# Substitutions in a nanobody against a TusC homolog

The target was the TusC homolog of Pseudomonas aeruginosa.

Target sequence: MSQSLLIISRQSPWSGPSAREALDIALAGGAFDLPVGMLFLDDGAFQLAPGQHPAHLQQKDLQANLQALPMFGVDDLYVSARSLRERGLAEERLALAVEVLDDQALRDLLQRYDQVITL

Starting nanobody, numbered sequentially along the chain: DVQLVESGGGLVQPGGSLRLSCAASGFIFEGDIDGWFRQAPGKEREFIGTIYWDGEVIWYAVSEKGRFTISRDNSKNTLYLQMNSLRPEDTAVYYCARVNLGSGIGPGPYWGQGTLVTVSS

Co-folded model of the target and the binder:
Amino acid sequence: MSQSLLIISRQSPWSGPSAREALDIALAGGAFDLPVGMLFLDDGAFQLAPGQHPAHLQQKDLQANLQALPMFGVDDLYVSARSLRERGLAEERLALAVEVLDDQALRDLLQRYDQVITL
Amino acid sequence: DVQLVESGGGLVQPGGSLRLSCAASGFIFEGDIDGWFRQAPGKEREFIGTIYWDGEVIWYAVSEKGRFTISRDNSKNTLYLQMNSLRPEDTAVYYCARVNLGSGIGPGPYWGQGTLVTVSS
Repeated sequence: MSQSLLIISRQSPWSGPSAREALDIALAGGAFDLPVGMLFLDDGAFQLAPGQHPAHLQQKDLQANLQALPMFGVDDLYVSARSLRERGLAEERLALAVEVLDDQALRDLLQRYDQVITL
Repeated sequence: DVQLVESGGGLVQPGGSLRLSCAASGFIFEGDIDGWFRQAPGKEREFIGTIYWDGEVIWYAVSEKGRFTISRDNSKNTLYLQMNSLRPEDTAVYYCARVNLGSGIGPGPYWGQGTLVTVSS
């Protein structure tokens, strides 16, 4: 029985390597056919912001790799509704198809996974 | 193409230790991610842990926490699994695997043929 893994990505694309590391774990999990999901929380919501500044090289590269998640079989993608609101991000303008969760749904999500890691 | 060959399996007593090796052909590429898995008779393949090409461990399965350690020696293109405090339920065929994420879409995953570990008195 394969253990399920939820990856919580909490850092912006510009605050160091954590956003990329979380994505690499998700892609590796998908590539190995493991049951993984990914939750964008807090400043991690900025990873989903529309690309309005093409000169932001790190953000641009990250979003291109984020689009690969479904291709690697990682379809369980979530974002905190509160995190979006607090950052002025509109859910209809996100760069990646994700399920938007309120706080109760977030609590429920965490209980559905065997392992949770936070970056 | 990369070829992966596991070795070091064998018979070990409960409480013992064993170090498995996974020799890889070719070069290590940026974006290579290696994993260890096992499959016990009659069970589905189980994930053990993964490691980056640069030697940083990504994560371990919770059930193996504290007993198993993944490492690599890039000068030998070899991945290791150190298993301690072995139990009969650790009896399985152990596999290594590699995938490359450097371009977002790469060949693989590549799997080794496996090495048998038997934990028994």

Every structure and binding effect described here was computed, not measured.

## Y52Q

Y52, in the nanobody's CDR2, rested against target D24. Y52Q was predicted to impair binding, so the starting design remained the current lead. The variant could not be placed reliably on the target, which left the cause unclear.

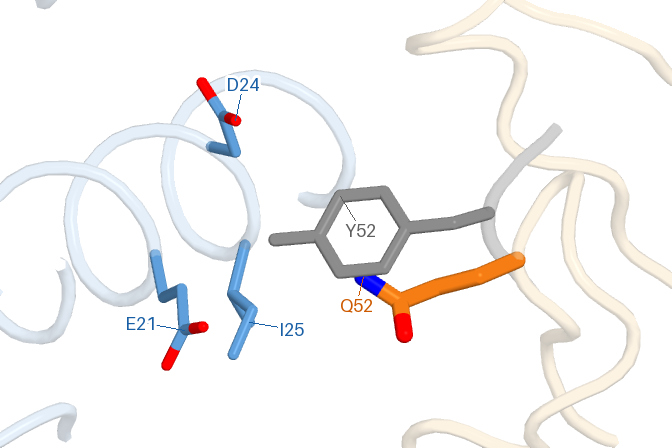
Y52Q beside target E21, D24 and I25, with the old side chain gray, the new one orange and target residues blue. These views use one predicted model apiece and draw its polar contacts as dashes; the text goes by what most predictions agree on, which may be fewer bonds.

## W59I and I105V

W59 in CDR2 lay against target L5, I25 and L34, while I105 in CDR3 touched target M71. With both substitutions made, predicted recognition continued essentially unaltered, and neither was kept. I59 met target I25 and I117, and V105 only grazed M71. New contacts elsewhere, including binder I33 with target I25, may have offset the smaller side chains.

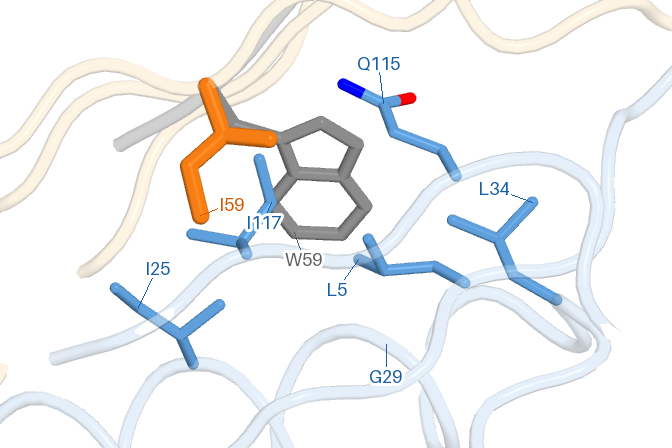
W59I with target L5, I25, G29, L34, Q115 and I117.

## A97F and V99E

In CDR3, A97 and V99 both touched target F32, and V99 also reached A31. The modelled grip of the A97F and V99E variant loosened, and it was dropped. No dependable pose emerged. Crowding by phenylalanine or a charge against this nonpolar patch could have been responsible.

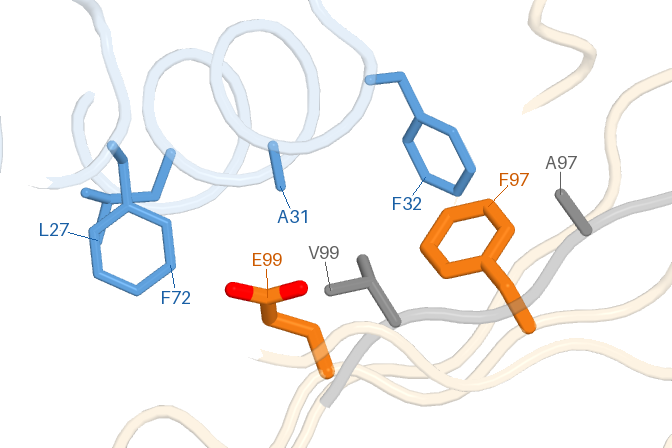
A97F and V99E with target L27, A31, F32 and F72.

## I58Y and W59T

I58 in CDR2 contacted target I25, and its neighbor W59 covered target L5, I25 and L34. Together, I58Y and W59T appeared to impair predicted binding and were discarded. The pose was uncertain, but small, polar threonine may have served that hydrophobic surface poorly.

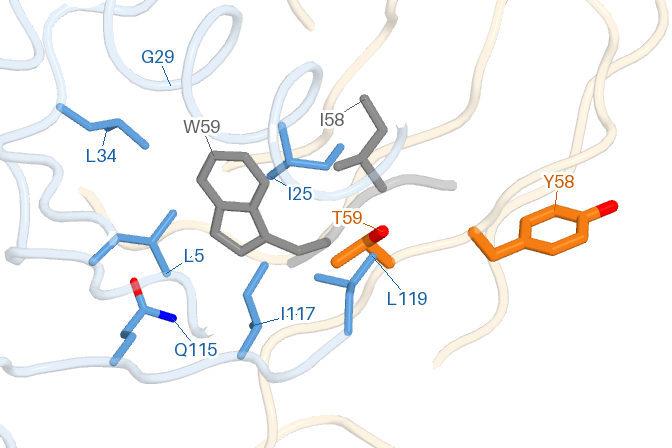
I58Y and W59T with target L5, I25, G29, L34, Q115, I117 and L119.

## Y52H and I58M

Binder Y52 and I58 sat against the target's helical residues D24 and I25, respectively. With Y52H and I58M, expected affinity increased, and this variant became the current lead. H52 only brushed D24 and M58 had no consistent partner, so the contacts did not explain the gain, and neither substitution could be credited alone.

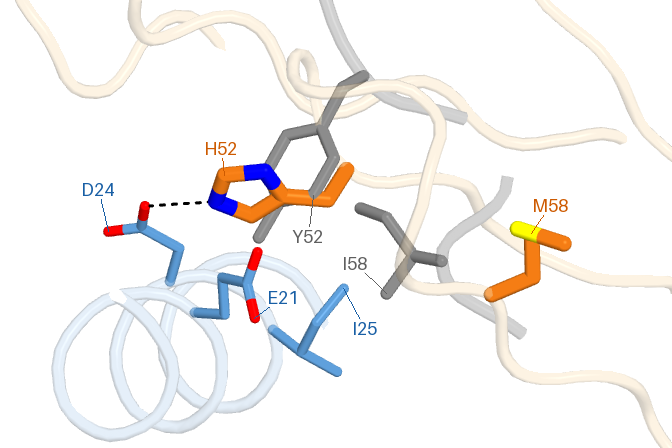
Y52H and I58M with target E21, D24 and I25.

## W59L

Binder W59 still spanned target L5, I25 and L34. According to the model, W59L decreased binding, and the current lead stood. No trustworthy pose was found. Leucine may have been too small to cover this surface with its existing neighbors.

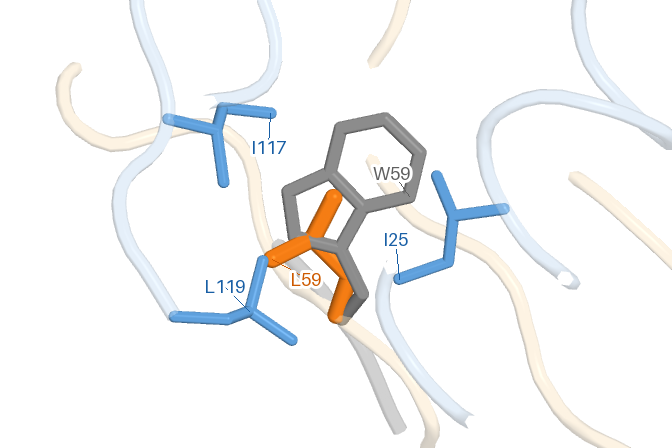
W59L with target I25, I117 and L119, the old binder overlaid on the new pose.

## V57E

V57 in CDR2 had no stable contact with the target. V57E impaired computed binding and was not kept. The glutamate lay near target E21 and D24, suggesting repulsion between like charges. The pose also shifted: binder W59 left target L5 and L34, and binder Y60 lost its backbone hydrogen bond to target Q115.

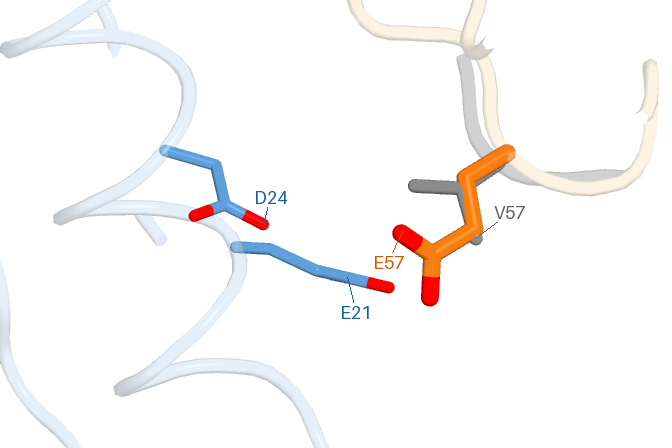
V57E with target E21 and D24, the old binder overlaid on the new pose.

## H52N

Binder H52 made only glancing contact with target D24. Once H52N was made, predicted recognition stayed about the same, and histidine was retained. In a shifted pose, N52 just reached target E21. Exchanging one marginal polar contact for another probably mattered little.

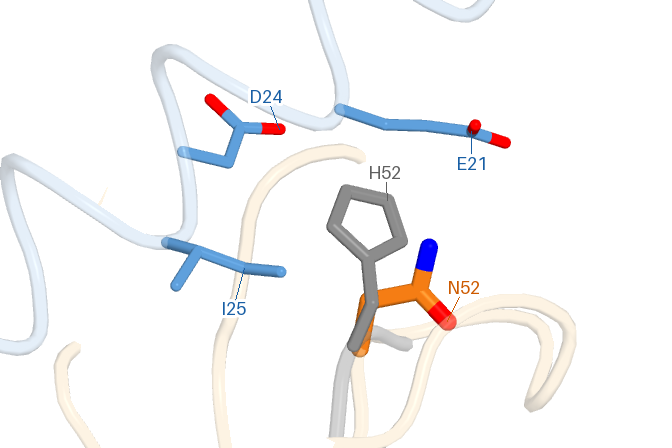
H52N with target E21, D24 and I25.

## T50F and W59L

In CDR2, T50 scarcely reached target F32, while W59 lay on target L5, I25 and L34. The modelled grip of the T50F and W59L variant tightened slightly, making it the current lead.

F50 spread across target I25, A28, G29, F32 and L34. L59 met the target's strand residues L5 and I117, and binder W111 gained contact with F32. Because W59L alone had hurt the same parent, the rescue pointed to T50F. Its ring probably filled space over the small A28 and G29 and took over surface that tryptophan had covered.

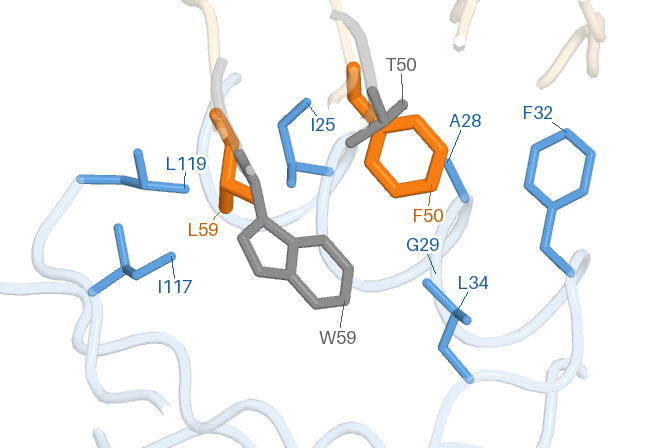
T50F and W59L with target I25, A28, G29, F32, L34, I117 and L119.

## F50T and W53F

Binder F50 covered the target patch around A28 and G29, whereas W53, also in CDR2, skimmed target D24. F50T with W53F appeared to weaken predicted binding, and both were set aside. The pose moved, T50 retained only target F32, and F53 found no lasting partner. This fitted the idea that L59 needed the ring at position 50, although W53F may have contributed.

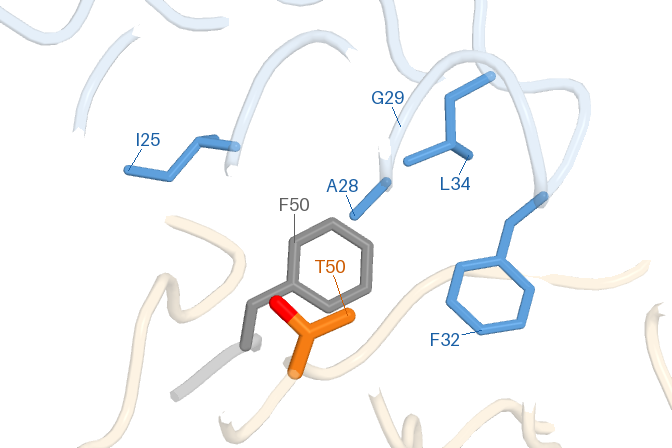
F50T with target I25, A28, G29, F32 and L34.

## I33Y and L101M

I33 in CDR1 touched target I25 and A28, and L101 in CDR3 touched target D24, L27 and F72. With I33Y and L101M, expected affinity decreased, leaving the current lead in place.

Y33 instead contacted and hydrogen-bonded to D24. M101 kept L27 and F72 and formed a backbone hydrogen bond to target R20, while binder F50 lost target L34. The new polar contacts may not have repaid the lost hydrophobic packing.

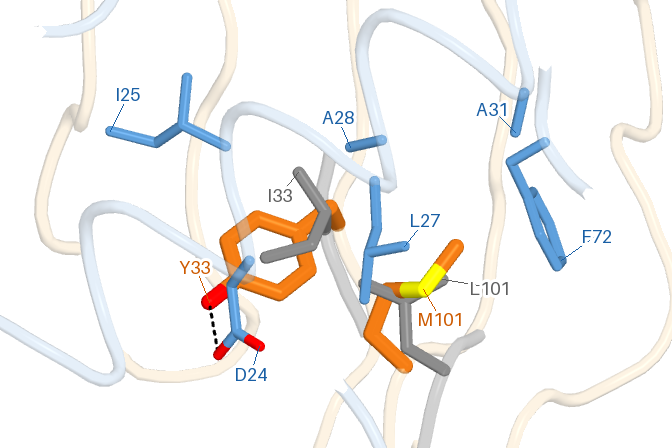
I33Y and L101M with target D24, I25, L27, A28, A31 and F72.

## H52Y and L59W

In the current lead, H52 touched target E21 and hydrogen-bonded to D24, and L59 met target L5 and I117. According to the model, restoring both starting residues decreased binding, so neither was adopted. Y52 kept the bond to D24, W59 touched target L5 and I25, and binder I33 lost target A28. Tryptophan may have competed with F50 for room, though its effect was not isolated.

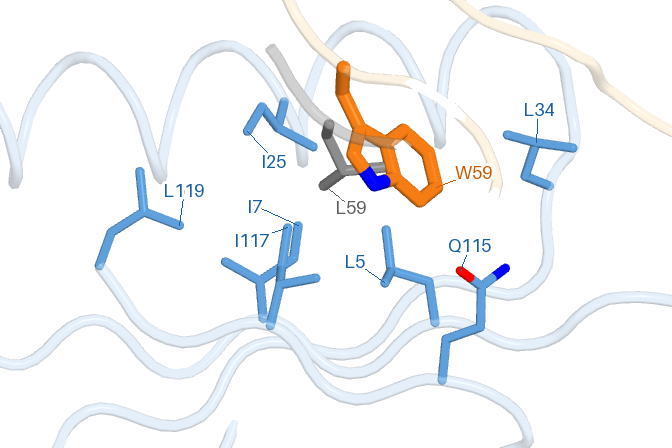
L59W with target L5, I7, I25, L34, Q115, I117 and L119.

## V57R and V99W

Binder V57 now rested on target E21, and V99 on target A28, A31 and F32. V57R with V99W was predicted to impair binding severely and was rejected. No reliable pose was obtained. Arginine might have suited the nearby acids, making an oversized tryptophan against the helix a plausible but unproven cause.

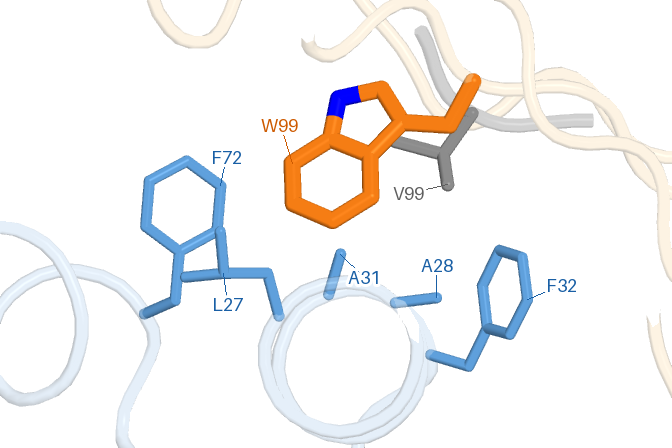
V99W with target L27, A28, A31, F32 and F72.

## L101F

Binder L101 lay among target D24, L27 and F72. When L101F was made, computed recognition deteriorated, so leucine stayed. F101 kept L27 and F72 and exchanged D24 for A28, while binder E56 approached the similarly charged target E21. The rigid ring may have fitted less well, but the contacts gave no clear answer.

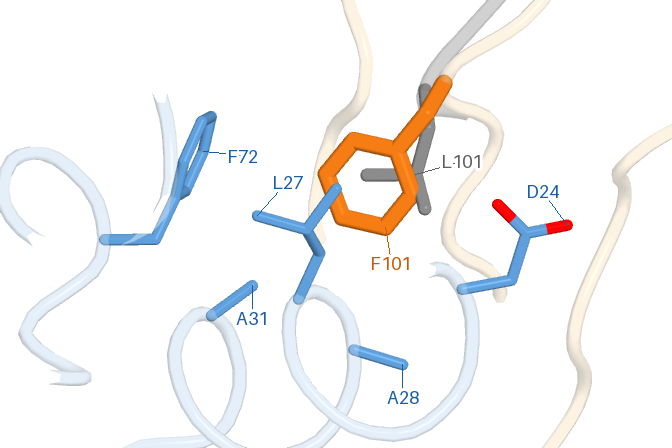
L101F with target D24, L27, A28, A31 and F72.

## L59F

Binder L59 contacted target L5 and I117. The predicted grip of the L59F variant loosened, and it was not carried forward. F59 had the same partners, while binder E30 came near another acid, target D61. As with tryptophan, an aromatic ring here may have been too bulky alongside F50.

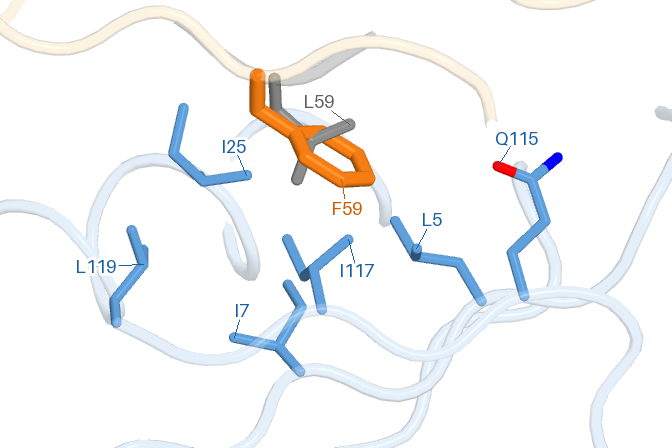
L59F with target L5, I7, I25, Q115, I117 and L119.

## D54S

D54 in CDR2 sat close to target E21. D54S appeared to improve predicted binding, and the variant became the current lead. S54 made no persistent target contact, so relief of charge repulsion was the likely benefit. Binder F47 also gained a backbone hydrogen bond to target Q3, and binder M58 reached target D24. Binder H52 lost its contacts with E21 and D24, suggesting that they were dispensable.

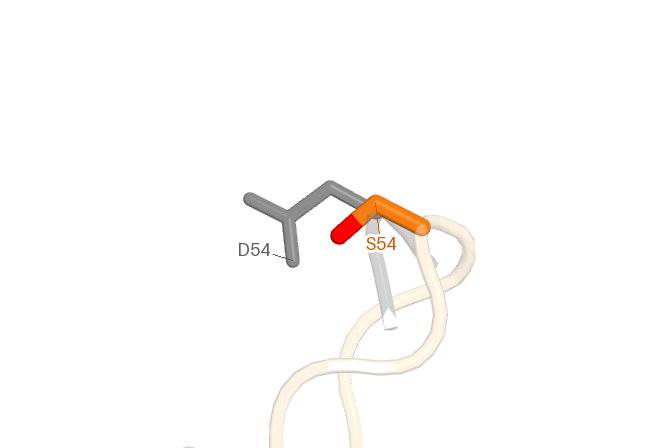
D54S with the old binder overlaid on the new pose and no target residue near enough to draw.

## The resulting nanobody

The best design carried T50F, Y52H, D54S, I58M and W59L. It was predicted to bind far better than the starting nanobody, with moderate confidence in its interface.

Final sequence: DVQLVESGGGLVQPGGSLRLSCAASGFIFEGDIDGWFRQAPGKEREFIGFIHWSGEVMLYAVSEKGRFTISRDNSKNTLYLQMNSLRPEDTAVYYCARVNLGSGIGPGPYWGQGTLVTVSS

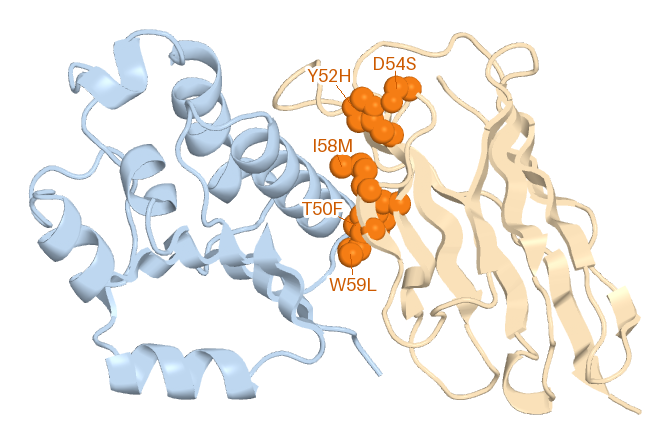
The final complex, with the target pale blue, the binder pale orange and side chains that differ from the start as orange spheres.

## What this target wants from a binder

The predictions favored hydrophobic coverage of the target helix around A28 and F32. Binder F50 was central, with F37, A97, V99, P109 and W111 also gathered around target F32. Aliphatic side chains of moderate size suited the surrounding positions: binder I33 on target A28, V99 on target A31, and L101 on target L27 and F72. Variants with aromatic residues at binder positions 33, 97, 99 or 101 fared worse, although only L101F was tested alone.

Binder positions 50 and 59 were best chosen together. With threonine at 50, tryptophan outperformed leucine at 59, but with phenylalanine at 50, leucine did best. Framework hydrogen bonds completed the modelled interface, from binder E44 and F47 to the target's N-terminus and from binder Y60 and V62 to target Q115.

Near target E21 and D24, the predictions favored neutral binder residues: serine at 54, valine at 57, and histidine or asparagine at 52 alongside methionine at 58. They argued against acids at 54 or 57, and against an aromatic residue at 59 once F50 was present.